User: The target is a glutaredoxin domain-containing protein from Chloroflexota, and the binder is an antibody Fv.

Target sequence: MDRELVMYVRDSYCPGVALARDLLTRYQIPYREVSIDSDPANADRLKAWTHGYSVPTLILAHPGADTPYTDFLPRPTDRSIKGYDRGPMITEPNNRDLENWLHKNGFLDKPYSR

Starting binder: VH: QVQLVQSGAEVKKPGASVKVSCKASGYTFTDYFMHWVRQAPGQGLEWMGYINPAFGTTKYNEKFKGKATMTSDTSASTAYMELSSLRSDDTAVYYCARLSDVSAVILYWGQGTTVTVSS VL: DIVMTQSPSTLSASVGDRVTITCKASQSISDFLAWYQQKPGKAPKLLISDASTLQSGVPSRFSGSGSGTEFTLTISSLQPDDFATYFCQQYLQKSLTFGQGTKLEIK

In silico complex, binder last:
């Protein structure tokens, strides 16, 4: 099943987005960015998913789609949404969270390579 | 609590080099960029660049390319900034800095390292 | 790079005065602007983010306003602890830039 990695970003500088870009580039993982500043539909989706404008939010989508390819877990009630694995979605992951999520979903072969 | 502790003051002659250290504690060192900011005597703040400790990748302010080299040692949770070919106008206080979790504001500053270059 | 220009460069004032410091950006930065306070020999301290949001522990006499290209920091009633240098900083772009600073001195 072909799935596309899509990262929701802002046009302003965000350290979390910059960190995620570095990780994806380092591991040569193909991905597409969608900006919440350039299209209100992207902002509306992000607000619905995170109850805010939390970037980066990464999703797994059908090729060309801007929404998750399958159902995702609701926002957690007993912890921060940051780095929480929602299935085809993860919001504001640290490097370890993102590596693990990518590995789980078949986008990274070595989740702790260095 | 997040702390950034820098190496002590340095006095150097023109043409020498200096390597400033910044030891981080209270957070996962590889999860955040380490930024460097300089302040010449009686002057404002200048952003010099950053390093991503997870991968050793860097971005430099164009003004400091060729002057500054940023590295890190993840096993020591320590960032380094080396200045080469020192000139008297490199005399400044150098800060390491970490951004907020939520935005690109600088929330945590090292205490600063004074580098004095005198002939 | 986005150039940040502060005015005035130096401001002399007395305890109790209302003071205003202006920061202008060379292009729109929306509200991605921070203000810092720096006392001699110390690292800067964050006062305000997002143009107007006070950092925790910052006295309410400090306020920020503006959006786009022009921003102000206001101290409503100056206290002895407020004599310092103040910097604005933009964070719209990854090349972070600061204003040149405004030194607030005792008149």
């Amino acid at each position: 099943m072909d799935r596309e990695l899509v990262m929701y970003v802002r046009d302003s500088y965000c350290p979390g987005v910059a960190l995620a870009r570095d990780l994806l580039t380092r591991y040569q993982i193909p991905y597409r960015e969608v900006s919440i500043d350039s299209d209100p539909a992207n902002a509306d989706r992000l607000k619905a998913w995170t109850h805010g404008y939390s970037v980066p939010t990464l999703i797994l989508a059908h090729p060309g789609a801007d929404t998750p390819y399958t159902d995702f877990l609701p926002r957690p009630t007993d912890r921060s949404i940051k780095g929480y694995d929602r299935g085809p979605m993860i919001t504001e992951p640290n490097n370890r969270d993102l590596e693990n999520w990518l590995h789980k979903n078949g986008f990274l072969d070595k989740p702790y390579s260095r | 609590q997040v702390q950034l502790v820098q190496s002590g003051a340095e006095v150097k002659k023109p043409g020498a080099s200096v390597k400033v250290s910044c030891k981080a504690s209270g957070y996962t060192f590889t999860d955040y960029f380490m930024h460097w900011v300089r302040q010449a005597p009686g002057q404002g703040l200048e952003w010099m660049g950053y390093i991503n400790p997870a991968f050793g990748t860097t971005k430099y302010n164009e003004k400091f390319k060729g002057k500054a080299t940023m590295t890190s040692d993840t096993s020591a949770s320590t960032a380094y900034m080396e200045l080469s070919s020192l000139r008297s106008d490199d005399t400044a206080v150098y800060y390491c800095a970490r951004l907020s979790d939520v935005s690109a504001v600088i929330l945590y500053w090292g205490q600063g390292t004074t580098v004095t270059v005198s002939s | 790079d986005i150039v940040m220009t502060q005015s005035p460069s130096t401001l002399s004032a007395s305890v109790g005065d209302r003071v205003t410091i202006t920061c202008k950006a060379s292009q729109s930065i929306s509200d991605f602007l921070a203000w810092y306070q720096q006392k001699p020999g110390k690292a800067p301290k964050l006062l305000i983010s997002d143009a107007s949001t006070l950092q925790s522990g910052v006295p309410s006499r400090f306020s920020g306003s503006g959006s786009g290209t022009e921003f102000t920091l206001t101290i409503s009633s100056l206290q002895p602890d407020d004599f310092a240098t103040y910097f604005c900083q933009q964070y719209l772009q990854k090349s972070l830039t600061f204003g040149q600073g405004t030194k607030l001195e005792i008149k």

Where do they meet?

Reply: The site spans helices and loops. The heavy chain covers target Pro15, Ala18, Leu19, Asp22, Leu23, Arg26 and Tyr27, and reaches Asn95. The light chain meets the target loop bearing Ser12 and Tyr13. Numbering is sequential along each chain, not by an antibody scheme. All structures and binding effects here are computed rather than measured.

User: The first round is heavy A54T. Stronger binder, weaker binder, or no change?

Reply: Weaker, by prediction. Heavy Ala54, in CDR-H2, only grazes target Asn95. Threonine's branched side chain may fit poorly there, but the variant has no reliable pose to confirm it. Alanine stays.

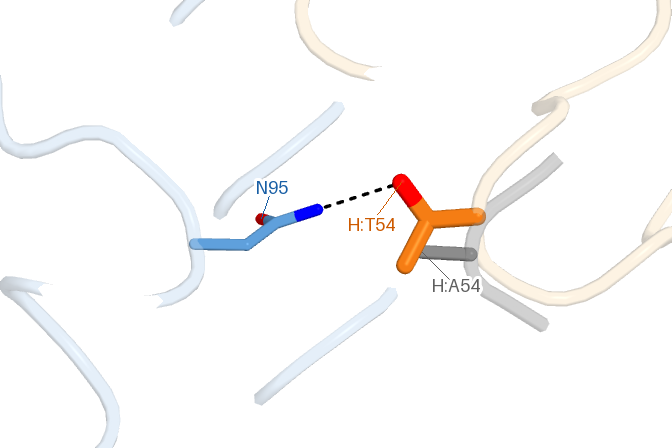
Heavy A54T beside target Asn95, with the old side chain gray, the new one orange and the target blue. The close-ups each come from a single predicted structure, whose polar contacts are dashed; the text counts only contacts that most of the models share.

User: Any binding penalty from light F32W?

Reply: Yes, a predicted penalty, so it is dropped. Light Phe32, in CDR-L1, rests against target Ser12. Tryptophan's placement is uncertain, but its double ring may be too bulky for that spot.

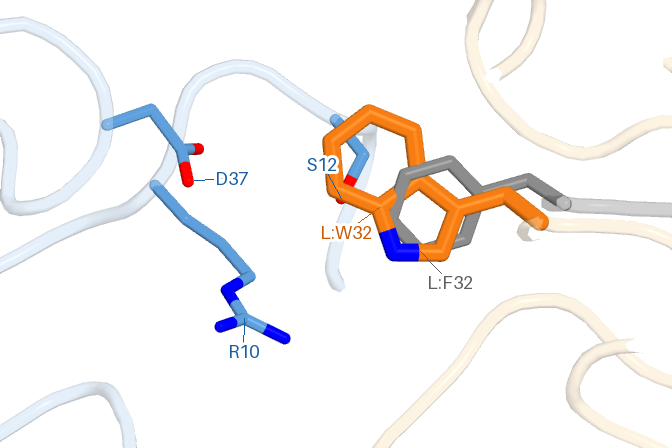
Light F32W with target Arg10, Ser12 and Asp37.

User: Does the heavy F55V variant hold the target more tightly?

Reply: Seemingly not; its predicted grip loosens greatly. Heavy Phe55, in CDR-H2, lies against target Asp22, Leu23, Arg26 and Tyr27. The variant cannot be placed confidently, but valine is probably too short to cover this helical surface. Phenylalanine stays.

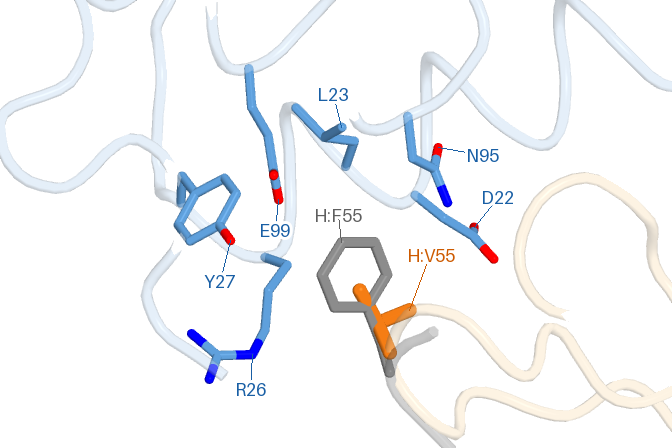
Heavy F55V laid onto the earlier pose, with target Asp22, Leu23, Arg26 and Tyr27.

User: Does light L92P make the binder stickier?

Reply: No, it is predicted to be far less sticky and is dropped. Light Leu92, in CDR-L3, contacts target Ser12 and forms a backbone-to-backbone hydrogen bond with target Tyr13. Proline lacks an amide hydrogen and restricts the backbone, so it may disturb that pairing, though no dependable pose emerges.

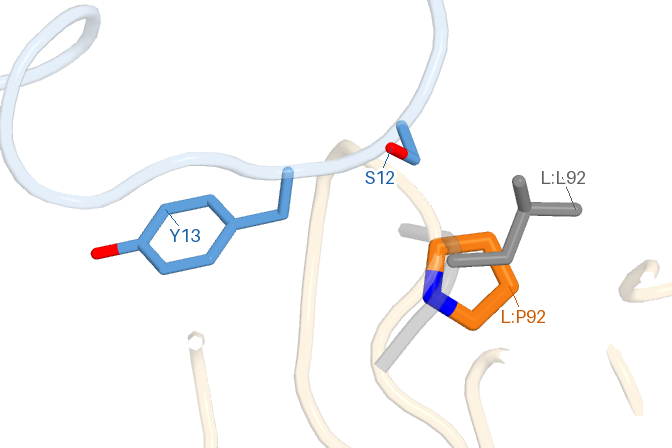
Light L92P with target Ser12 and Tyr13.

User: How does light L92W sort: stronger, weaker or unchanged?

Reply: Stronger, as modelled. Tryptophan keeps both the packing against target Ser12 and the backbone bond to Tyr13. The unchanged contacts do not explain the gain, though a broad ring may cover the loop better. This becomes the best design so far.

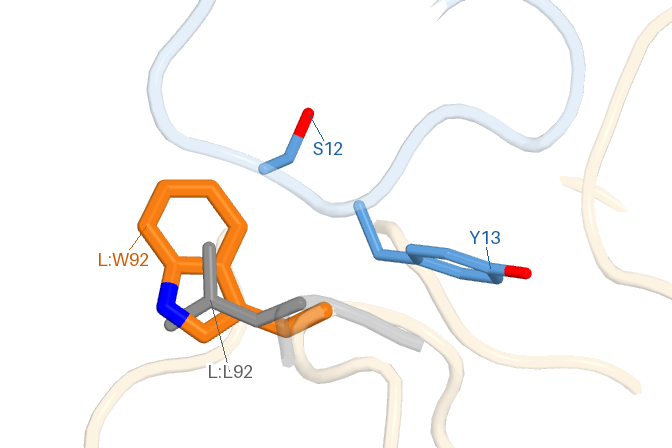
Light L92W with target Ser12 and Tyr13.

User: Is there a penalty for adding heavy S103F + light Q93K?

Reply: Yes, a large computed one. Heavy Ser103, in CDR-H3, has no consistent target contact, and light Gln93, in CDR-L3, just brushes target Tyr13. One replacement adds bulk and the other positive charge, but their effects cannot be separated, and the new pose is uncertain. Neither is kept.

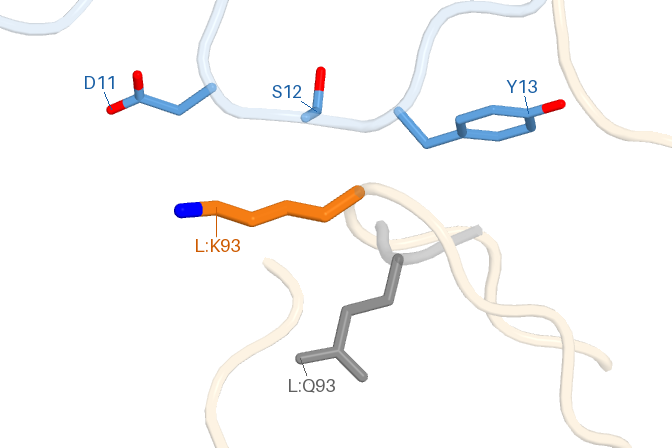
Light Q93K laid onto the earlier pose, with target Asp11, Ser12 and Tyr13.

User: Does heavy T30S+Y32G tighten the hold?

Reply: Apparently not; the modelled hold loosens, and both CDR-H1 replacements are dropped. Heavy Ser30 keeps threonine's backbone hydrogen bond to target Asn95, while heavy Gly32, like the tyrosine, hardly meets target Leu19. The contacts leave the loss unexplained, although smaller residues might make the loop floppier.

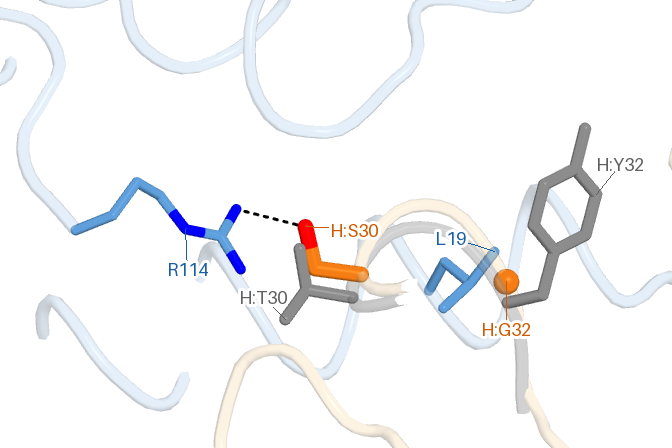
Heavy T30S+Y32G with target Leu19 and Arg114.

User: Is the binder stickier with light W92Q?

Reply: No, far less sticky in the prediction, with no trustworthy pose. Glutamine could in principle make the same backbone bond to target Tyr13, so the loss suggests that the side chain matters too, perhaps through tryptophan's packing against target Ser12. Light Trp92 stays.

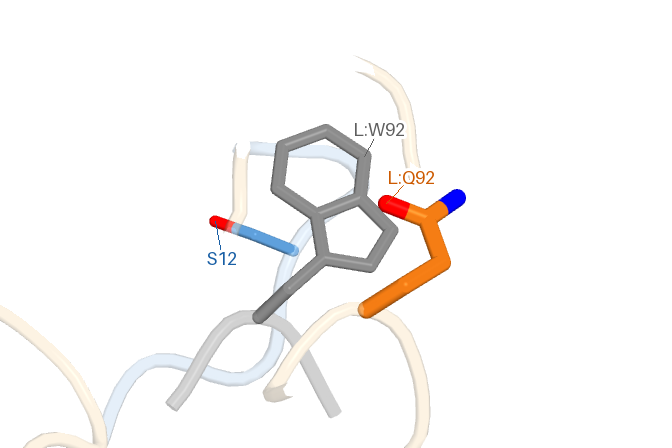
Light W92Q with target Ser12.

User: Which bin does heavy F33W+A54E fall into: stronger, weaker or no change?

Reply: Much weaker, by prediction. Heavy Phe33, in CDR-H1, sits against the nonpolar target residues Ala18 and Leu19, while heavy Ala54 skims target Asn95 and Arg114. Either larger side chain could crowd the interface, but neither is isolated or reliably placed. The pair is dropped.

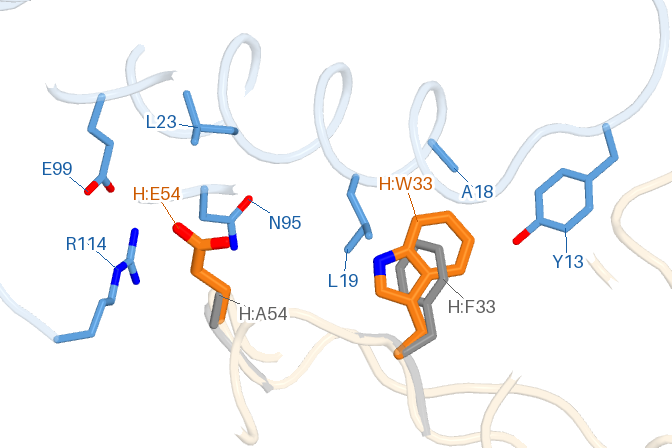
Heavy F33W+A54E laid onto the earlier pose, with target Ala18, Leu19, Asn95 and Arg114.

User: Does heavy Y50R+F55M carry a binding penalty?

Reply: Yes, a steep predicted one, so neither is kept. Heavy Tyr50, in CDR-H2, lightly touches target Tyr13, and heavy Phe55 covers target Asp22, Leu23, Arg26 and Tyr27. The pair introduces a charge and trades a flat ring for a flexible chain. The pose is unresolved, and this round cannot apportion the loss.

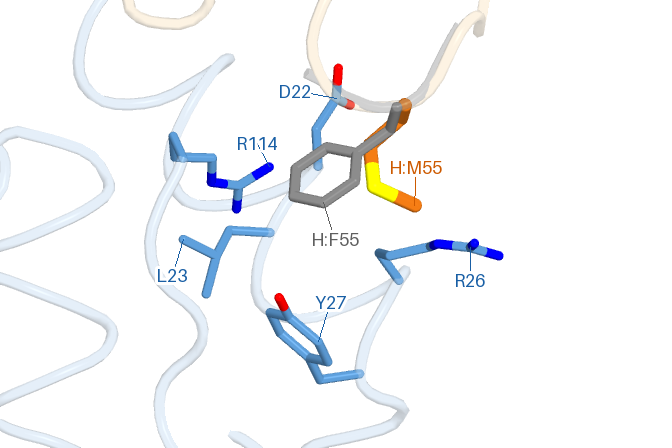
Heavy F55M laid onto the earlier pose, with target Asp22, Leu23, Arg26 and Tyr27.

User: Does the heavy L99F variant grip more tightly?

Reply: Seemingly not; its computed grip is far looser. Heavy Leu99, in CDR-H3, nestles against target Pro15. Phenylalanine is also hydrophobic, so its size or shape is the likelier problem, though its position is uncertain. Leucine stays.

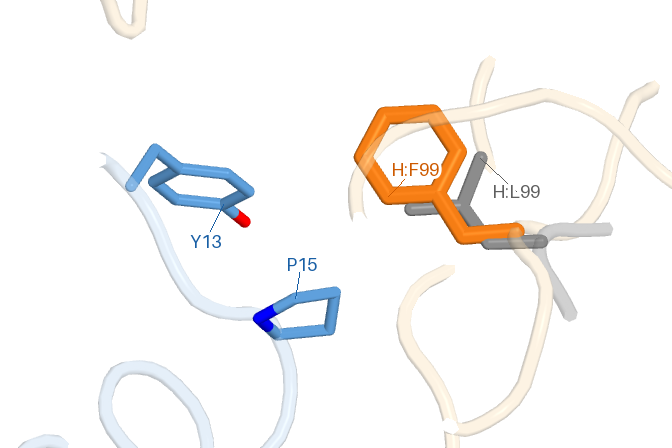
Heavy L99F with target Tyr13 and Pro15.

User: Does light F32M make it stickier?

Reply: Yes, it is predicted to be stickier. Methionine lies against target Ser12, as phenylalanine does. Since tryptophan fares worse here, a slimmer, more flexible side chain may settle against the loop more easily. Light Met32 joins light Trp92 in the best design so far.

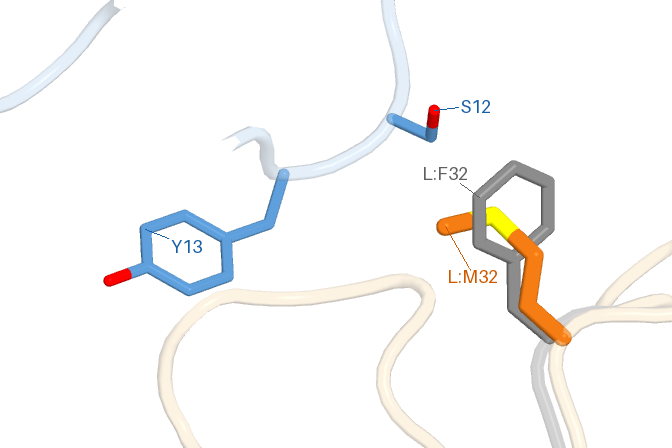
Light F32M with target Ser12 and Tyr13.

User: Stronger, weaker or unchanged with heavy A104I?

Reply: Far weaker, as modelled. Heavy Ala104, in CDR-H3, tucks its methyl group against target Tyr13 and Pro15. Isoleucine yields no convincing pose, plausibly because that space is too tight for a larger, branched side chain. Alanine stays.

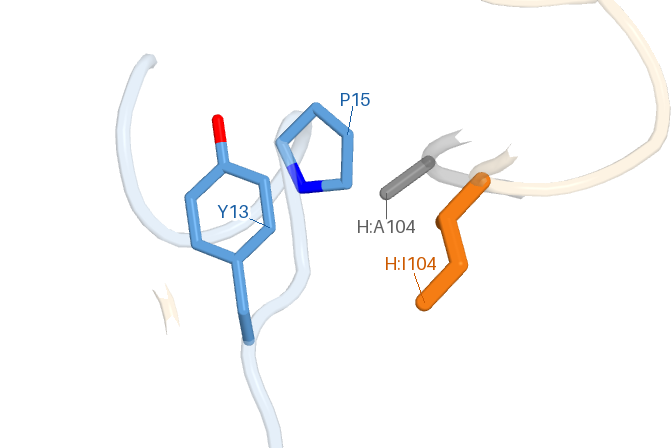
Heavy A104I with target Tyr13 and Pro15.

User: Any penalty from light L96F?

Reply: None; it is a predicted bonus. Light Leu96, in CDR-L3, makes no lasting target contact, whereas phenylalanine packs against target Tyr13. The longer, aromatic side chain probably closes a gap that leucine leaves open. It is carried forward.

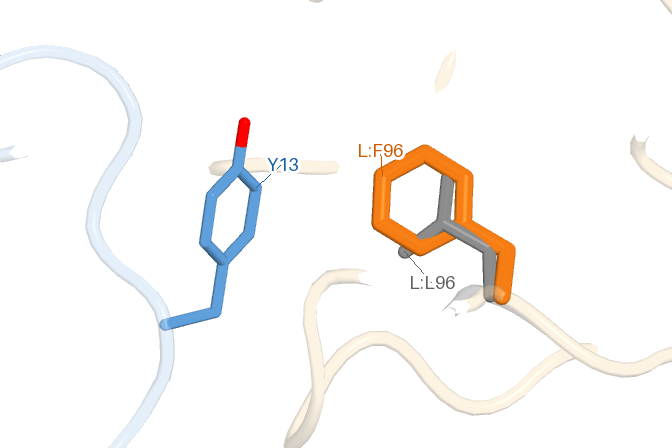
Light L96F with target Tyr13.

User: Does heavy N52Y give a tighter hold?

Reply: It seems not; the expected hold is much looser. Heavy Asn52, in CDR-H2, hydrogen-bonds to target Asp22, a natural pairing of amide and carboxylate. Tyrosine is probably too long to reproduce that geometry, though its contacts cannot be established. Asparagine stays.

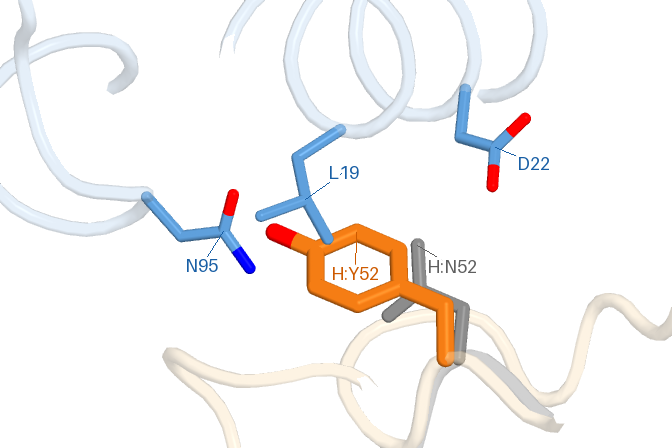
Heavy N52Y laid onto the earlier pose, with target Leu19, Asp22 and Asn95.

User: Is the binder stickier with heavy Y50R alone?

Reply: No, far less sticky by prediction, so it is dropped. Heavy Tyr50's marginal contact with target Tyr13 hardly explains that, and no reliable pose emerges. A long, charged side chain may be poorly tolerated near the aromatic packing. Arginine could thus account for the loss with heavy Y50R+F55M, leaving methionine's own effect unknown.

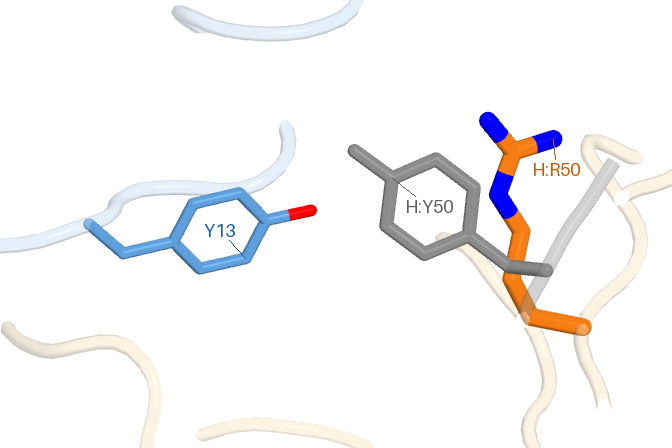
Heavy Y50R with target Tyr13.

User: Sort heavy Y50L+A54D: stronger, weaker or no change?

Reply: Stronger, in the prediction, and both are kept. Heavy Leu50, like tyrosine, only brushes target Tyr13. Where alanine grazes target Asn95, heavy Asp54 hydrogen-bonds to it and forms salt bridges with target Arg96 and Arg114, though it also approaches the like-charged Glu99. Attraction to the arginines plausibly outweighs that repulsion, but neither replacement is tried alone, so the credit belongs to the pair.

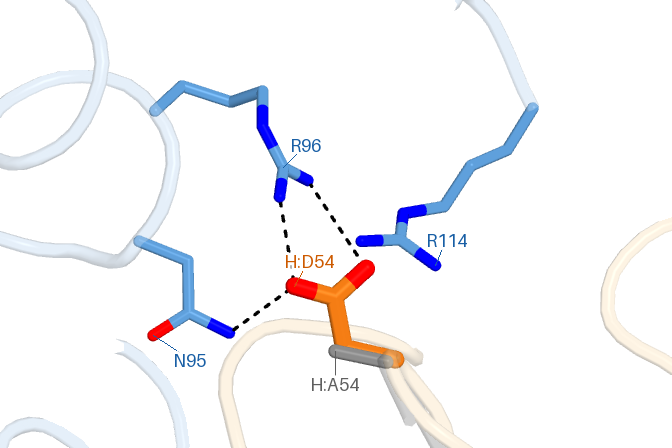
Heavy A54D with target Asn95, Arg96 and Arg114.

User: Any binding cost from heavy F55Y + light F96Y?

Reply: Yes, a large predicted cost, and both are dropped. Heavy Phe55 now lies against target Asp22, Leu23, Arg26 and Arg114, and light Phe96 against target Tyr13. Each replacement adds a hydroxyl that might clash or be buried without a partner. The pose is uncertain, and either or both could be responsible.

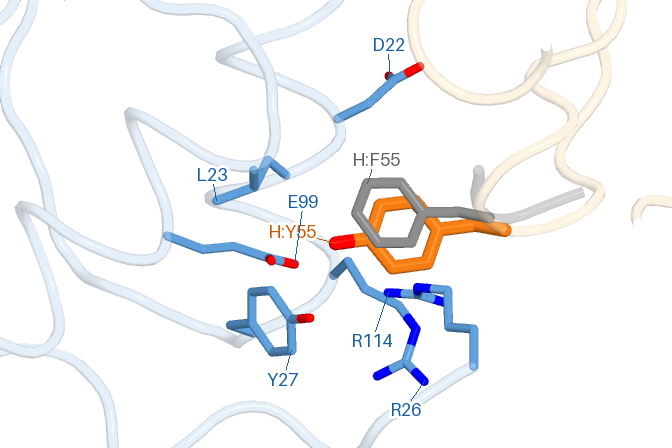
Heavy F55Y laid onto the earlier pose, with target Asp22, Leu23, Arg26 and Arg114.

User: Which design ranks highest overall?

Reply: The one carrying heavy Y50L+A54D and light F32M+L92W+L96F. It is predicted to bind far better than the start, and its interface is modelled with confidence.

Its sequence: VH: QVQLVQSGAEVKKPGASVKVSCKASGYTFTDYFMHWVRQAPGQGLEWMGLINPDFGTTKYNEKFKGKATMTSDTSASTAYMELSSLRSDDTAVYYCARLSDVSAVILYWGQGTTVTVSS VL: DIVMTQSPSTLSASVGDRVTITCKASQSISDMLAWYQQKPGKAPKLLISDASTLQSGVPSRFSGSGSGTEFTLTISSLQPDDFATYFCQQYWQKSFTFGQGTKLEIK

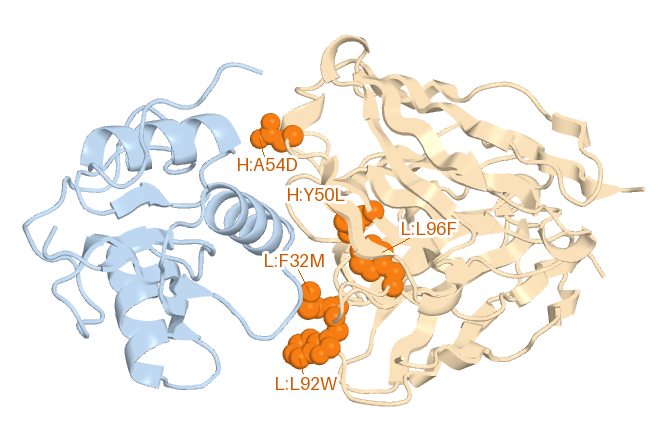
The whole final complex, with the target pale blue, the binder pale orange and side chains that differ from the start as orange spheres.

User: What does this target want from a binder?

Reply: Along the target's helical surface, the predictions favor closely sized nonpolar side chains: heavy Phe33 over Pro15, Ala18 and Leu19, heavy Phe55 against Leu23 and Arg26, and heavy Leu99 and the small Ala104 beside Pro15.

They also favor compact polar partners. Heavy Asn52 bonds to target Asp22, and heavy Asp54, favored together with heavy Leu50, meets target Asn95, Arg96 and Arg114. Nearby, heavy Thr30 makes a backbone bond to target Asn95, and heavy Asp31 rests against target Asn94.

At the target's Ser12 and Tyr13, they favor a flexible light Met32, a broad light Trp92 with its backbone bond intact, and an aromatic light Phe96, with light Lys94 adding packing.

The predictions argue against extra bulk at heavy 52, 99 and 104 or light 32, arginine at heavy 50, threonine at heavy 54, valine at heavy 55, and proline or glutamine at light 92. Larger side chains seem to help only where there is room to fill.